Side-chain changes in a minibinder against a BLUF domain protein

The starting design is an 85-residue minibinder that lays two helices against a BLUF domain-containing protein from Methyloversatilis thermotolerans.

Target: MIPYQLIYTSTLAPHISPSCVVDIMLASRQKNPERGLTGLLLFDGRHFCQYLEGTRTNVVVMCGLIETDPRHSNFTVLHEGPLLGERLFADWSMAYAPTDGSVFSSFAGLTGPAAVDHLKSLQAALEIEA

Starting binder: SKERKEFVERVQNKVADRLMELFDFLQKYAEDHGIDVDAEKILKKLIKFMKKVFKKLEKGELTEKEVMERLEKFEKEREKEVKSQ

The two are predicted to dock like this:
């Protein structure tokens, strides 16, 4: 079975406390393993970038739910499609990026597999493992 | 088992609720007292705490009592950090 991958960016909605990321992490940690979803969520206090991999159905359904979540806006898919090769992540996790916006500005103009490659290169620098 | 999963989720929900309340309290406290608090640093510590405690709870390495004791210590440390500014 060929896994599916998707990477998107979005922005925390106005008037929503950034503490909502605690609730997001809770829900994702509880639900994603059951759906075979692995990946990484980056957050810098204002912007989200998430990479998800799993079955096509579960990735597509999950991203539809995420897109309609009113806690963020400007949902923009940078790339989606079949994952040719092995999964990039063993589990799902979250990392807090520097708050100066540099990580999210570094995605500017990236689409397709280059966006996924870029996120993977950031993984080691951001200490994703706690 | 289903019972084990439901127990873990219930404890995780309690922890997450208290952490969101702590963050909101500290932001309000700082605002009311004219304290310049690094909200992003606090939130980063909340996320790291959650990741570590949830992982151990899921593996059966912590009881609910031990989780809540760690949470209480974590809350006191964050309050001390803000109030010391």

Binder helix 1 follows a helical stretch of the target from Ser19 to Glu34. Helix 2 covers target Val21, Val22 and Met25, reaching Arg29 and the strand carrying Met94 and Tyr96. All structures and binding effects here are computed predictions, with no laboratory measurement behind them.

1. Valine goes in place of binder Ala16, which rests on target Leu26. The candidate likely ranks alongside the starting design, which stays the running best. The pose changes, with Val16 meeting target Val61 and Leu65, so this is no evidence that valine fits the original site.

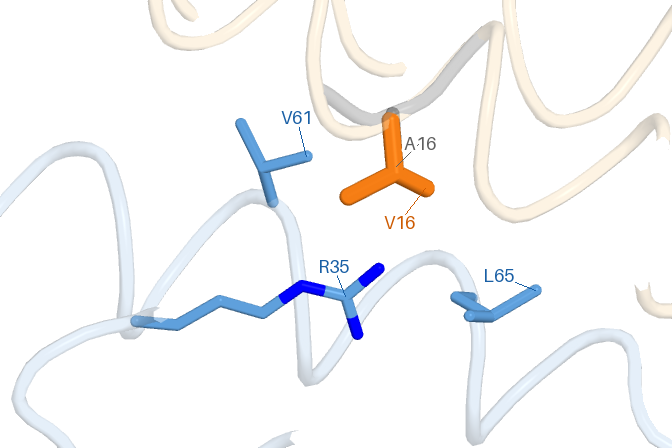
Valine in place of Ala16 near target Val61 and Leu65, with the old binder laid onto the new pose (old side chain gray, new orange, target residues blue). These views use one predicted model apiece and draw its polar contacts as dashes; the text goes by what most predictions agree on, which may be fewer bonds.

2. With tryptophan in place of binder Leu43, which contacts target Pro18, Ser19, Val21 and Tyr96, the binder is predicted to hold less firmly. No reliable pose emerges; the large ring system may not fit among those residues.

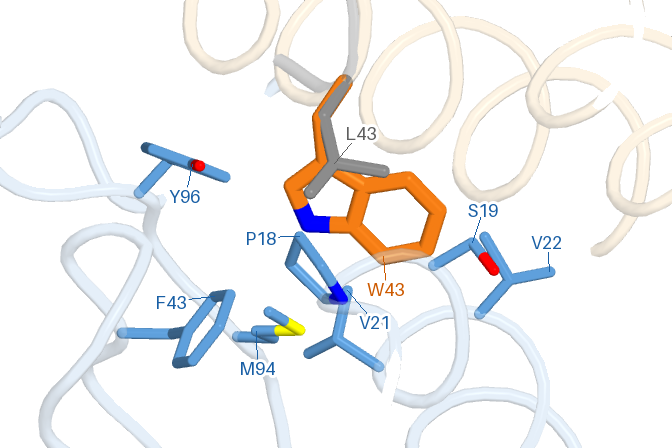
Tryptophan in place of Leu43, overlaid on the earlier pose near target Pro18, Ser19, Val21 and Tyr96.

3. Isoleucine in place of binder Leu19, which has no consistent target contact, leaves the complex's predicted stability about unchanged. Ile19 grazes target Val22 while binder Ile47 loses that contact. Position 19 seems peripheral.

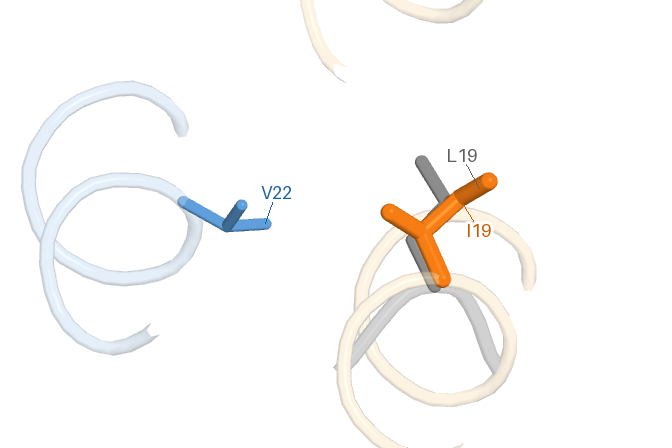
Isoleucine in place of Leu19, beside target Val22.

4. With phenylalanine in place of binder Leu43, again against target Pro18, Ser19, Val21 and Tyr96, the candidate likely ranks below the running best. Its placement is uncertain, suggesting that even a smaller aromatic ring is the wrong shape.

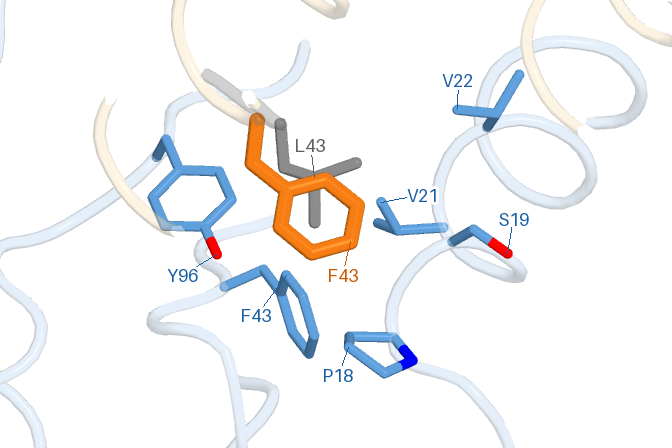
Phenylalanine in place of Leu43, overlaid on the earlier pose near target Pro18, Val21 and Tyr96.

5. This candidate has leucine in place of binder Ala16, which touches target Leu26, and arginine in place of Lys44, which lies on target Tyr96. Its predicted hold is weaker, and it finds no dependable pose. Crowding at position 16 is plausible, but the two effects cannot be separated.

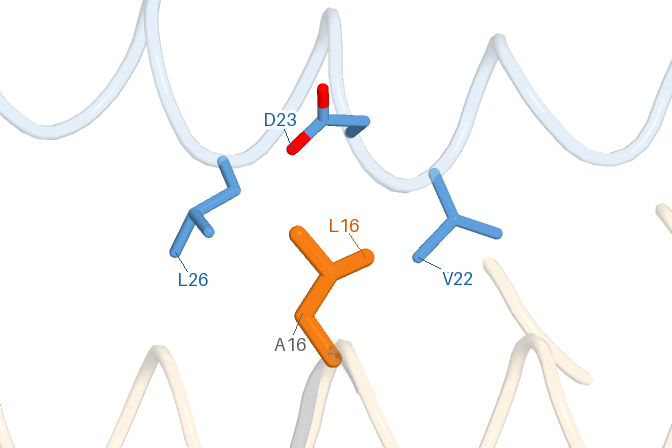
Leucine in place of Ala16, overlaid on the earlier pose near target Val22, Asp23 and Leu26.

6. Glutamate in place of binder Gln12, a hydrogen-bond partner of target Gln30, is predicted to stabilize the complex, and this becomes the running best. Glu12 keeps the bond, and binder Glu40 gains one to target Thr99. A carboxylate may accept the glutamine's hydrogen bond better, though the contacts leave the cause open.

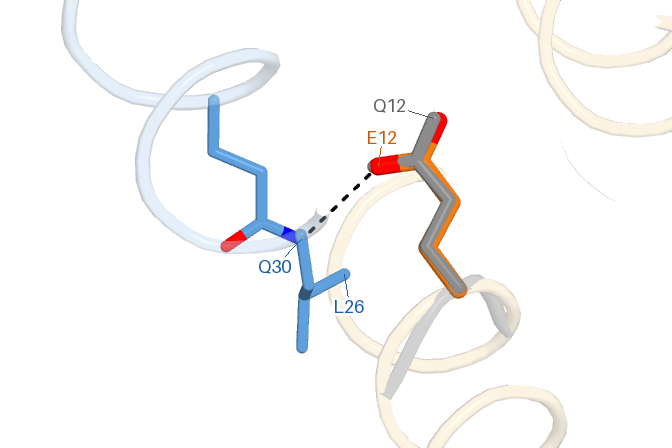
Glutamate in place of Gln12, with target Leu26 and Gln30.

7. With glutamine in place of binder Ala16, against target Leu26, the candidate likely ranks far below the running best. No trustworthy pose appears. None of the three larger residues tried here gives the original pose, so space is probably tight.

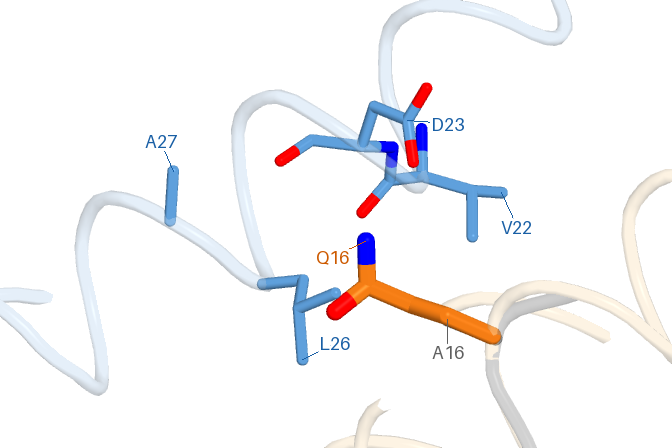
Glutamine in place of Ala16, overlaid on the earlier pose near target Val22, Leu26 and Ala27.

8. With aspartate in place of binder Lys55, which only brushes target Arg29, the binder is expected to hold more firmly, and the replacement is kept. Asp55 forms a salt bridge with Arg29. Turning like charges into an attracting pair apparently outweighs binder Lys51 losing its packing on target Met25 and its bond to the Met94 backbone.

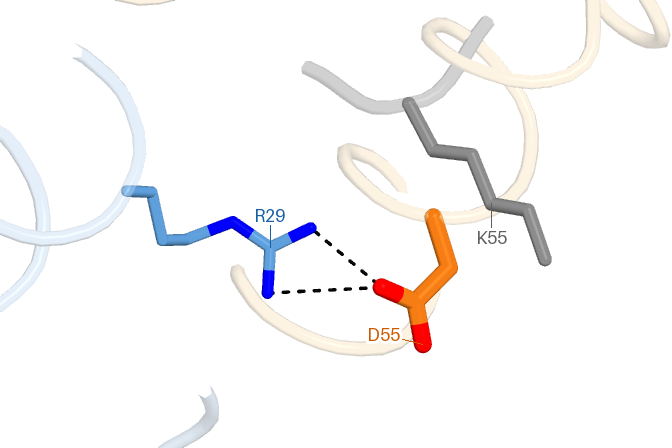
Aspartate in place of Lys55, beside target Arg29.

9. Next come glutamine in place of binder Leu43, now touching target Pro18, Ser19 and Tyr96, and phenylalanine in place of Met50, which covers target Val22 and Met25. The pair is predicted to destabilize the complex greatly, and no pose is convincing. A polar amide in a greasy site, a rigid ring in a close fit, or both could be responsible.

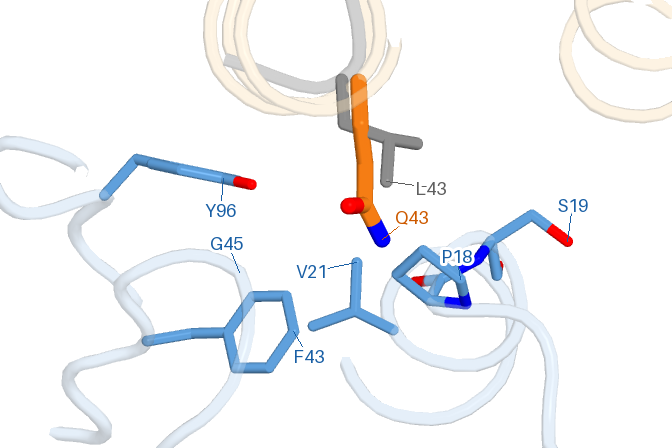
Glutamine in place of Leu43, overlaid on the earlier pose near target Pro18, Val21 and Tyr96.

10. Arginine goes in place of binder Lys44, on target Tyr96, and asparagine in place of Lys51, now just skimming target Met25, Arg29 and Met94. The candidate likely ranks above the running best, and both replacements carry forward. Arg44 still lies on Tyr96, adding a hydrogen bond to its backbone and a salt bridge to target Glu129. Asn51 restores the Met25 packing and Met94 backbone bond, although binder Ile47 leaves Met94. Either replacement could account for the gain.

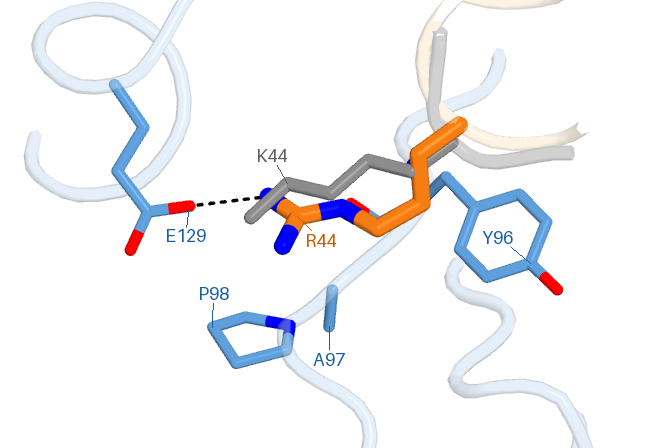
Arginine in place of Lys44, with target Tyr96 and Glu129.

11. With tyrosine in place of binder Phe23, which touches target Ser19, and alanine in place of Leu46, which has no regular contact, the predicted hold is about as firm. Neither is kept. Tyr23 stays on Ser19 and Ala46 makes no steady contact. Packing shifts elsewhere may offset Arg44 losing its hydrogen bond and salt bridge.

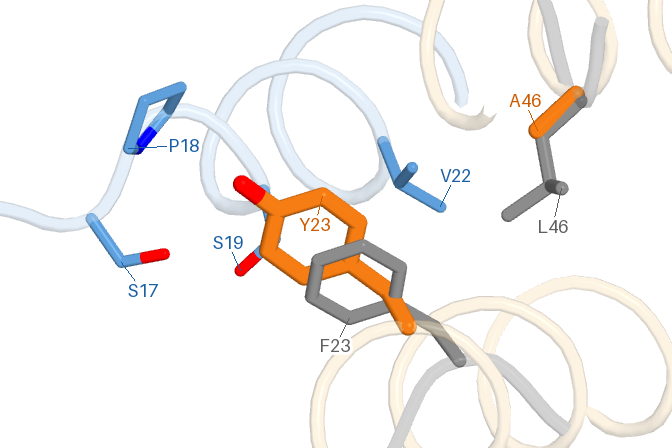
Tyrosine in place of Phe23 and alanine in place of Leu46, with target Pro18, Ser19 and Val22.

12. Methionine in place of binder Leu43, against target Pro18, Ser19 and Tyr96, is predicted to destabilize the complex. Met43 trades Pro18 for Val21, and binder Arg44 loses its salt bridge. Being hydrophobic seems insufficient without leucine's shape.

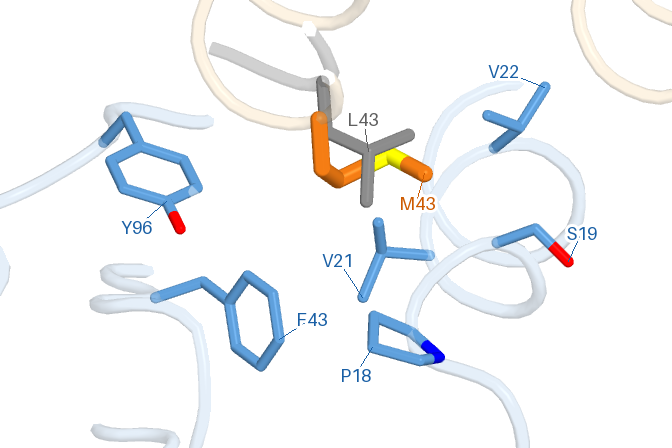
Methionine in place of Leu43, among target Pro18, Ser19, Val21 and Tyr96.

13. With methionine in place of binder Lys5, which forms a salt bridge with target Glu34, the candidate likely ranks level with the running best and is not adopted. Met5 hardly reaches Glu34, so that charge pair probably contributes little.

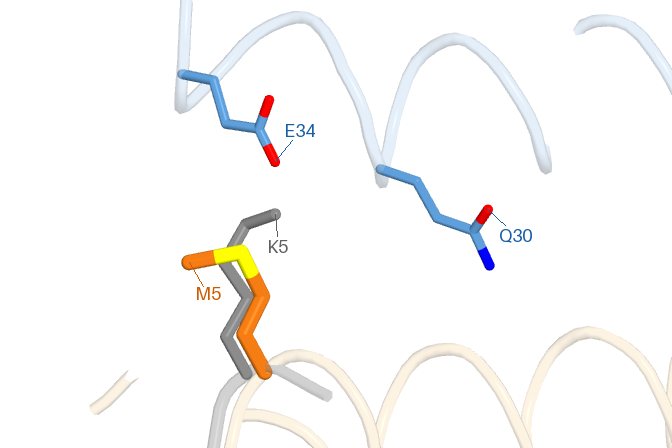
Methionine in place of Lys5, near target Gln30 and Glu34.

14. Methionine goes in place of binder Asn13, hydrogen-bonded to target Gln30, and leucine in place of Phe54, which lies against target Arg29. The predicted hold is much weaker. Met13 only grazes target Leu26, Leu54 makes slight contact with Leu26 and Arg29, and binder Asn51 loses its bond to target Met94. Both the missing amide and the missing ring may matter.

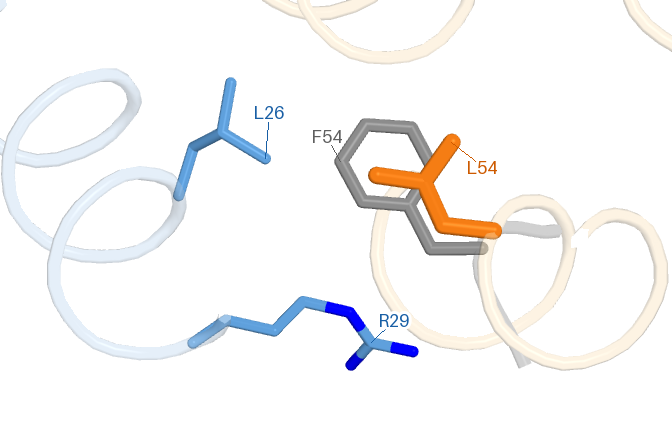
Leucine in place of Phe54 near target Leu26 and Arg29, with the old binder laid onto the new pose.

15. This candidate has valine in place of binder Ile47, which contacts target Val21, Val22, Met25 and Tyr96, and histidine in place of Phe54, on target Arg29. The pair is predicted to destabilize the complex severely. His54 stays on Arg29, while Val47 touches only Met25 and Met94. Poorer coverage of the hydrophobic patch is a plausible cause, but histidine may share the blame.

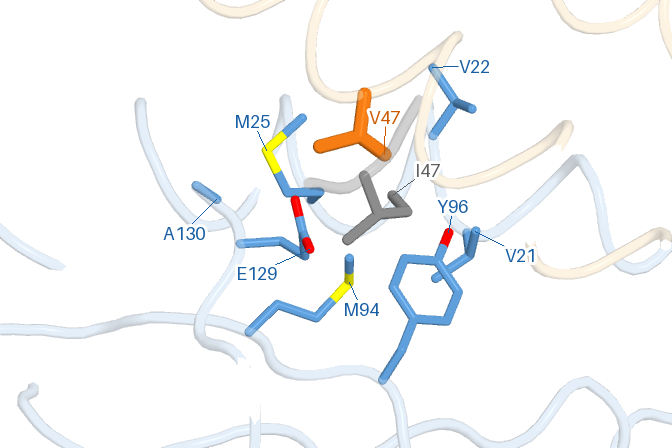
Valine in place of Ile47, with target Val21, Val22, Met25, Met94 and Tyr96.

16. With aspartate in place of binder Glu12, bonded to target Gln30, and isoleucine in place of Leu43, on target Pro18, Ser19 and Tyr96, the candidate likely ranks far below the running best. Asp12 loses its hydrogen bond, Ile43 misses Tyr96, and binder Arg44 loses both polar links. Shorter reach at either position could explain it.

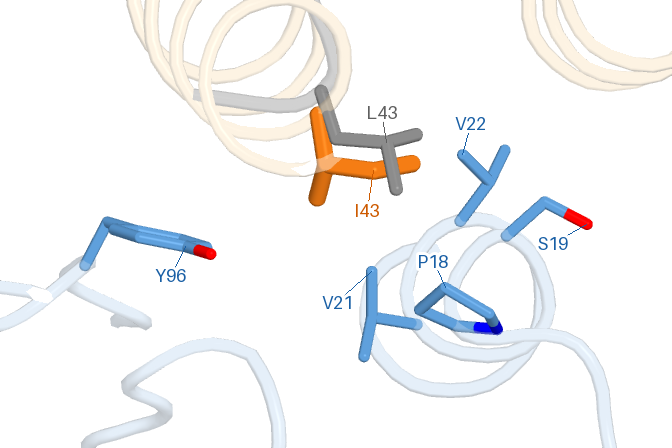
Isoleucine in place of Leu43, near target Pro18, Ser19 and Tyr96.

17. With leucine alone in place of binder Phe54, against target Arg29, the binder is predicted to hold less firmly. Leu54 still touches Arg29, but a flat aromatic ring probably suits arginine better. The drop is smaller than in candidate 14, suggesting that methionine at 13 also costs something.

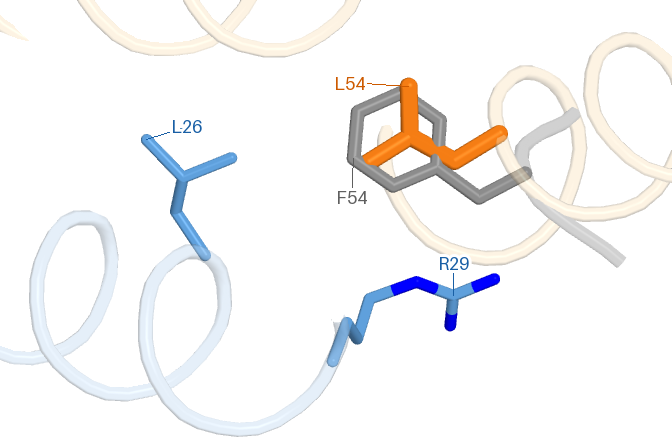
Leucine in place of Phe54, with target Leu26 and Arg29.

The overall best is candidate 10, carrying Glu12, Arg44, Asn51 and Asp55. It is predicted to bind far better than the starting design, with a confidently modelled interface.

Final binder: SKERKEFVERVENKVADRLMELFDFLQKYAEDHGIDVDAEKILRKLIKFMNKVFDKLEKGELTEKEVMERLEKFEKEREKEVKSQ

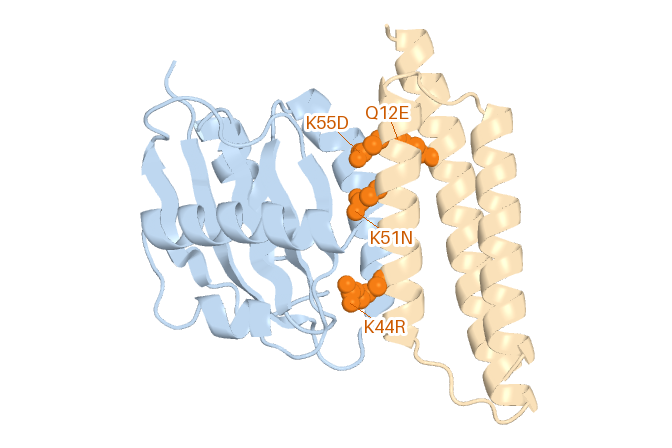
The final complex, with the target pale blue, the binder pale orange and the side chains that differ from the start as orange spheres.

The predictions favor a closely fitted hydrophobic center: binder Leu43 against target Pro18, Ser19 and Tyr96, with Ile47 and Met50 over target Val22 and Met25, and a small Ala16 against target Leu26. Around it, target Arg29 suits binder Phe54 and the acidic Asp55 and Glu58, while target Gln30 suits hydrogen bonds from binder Glu12 and Asn13. Binder Arg44 and Asn51, favored as a pair, bond to the backbone of target Tyr96 and Met94, with Arg44 also reaching Glu129. Binder positions 5, 19, 23 and 46 appear more forgiving.

The predictions argue against bulk at binder position 16, any of the tested substitutes for Leu43, leucine at 54 and lysine at 55. Shortening Glu12 or Ile47 and replacing Met50 with a ring also look risky, though each is tested only alongside another replacement.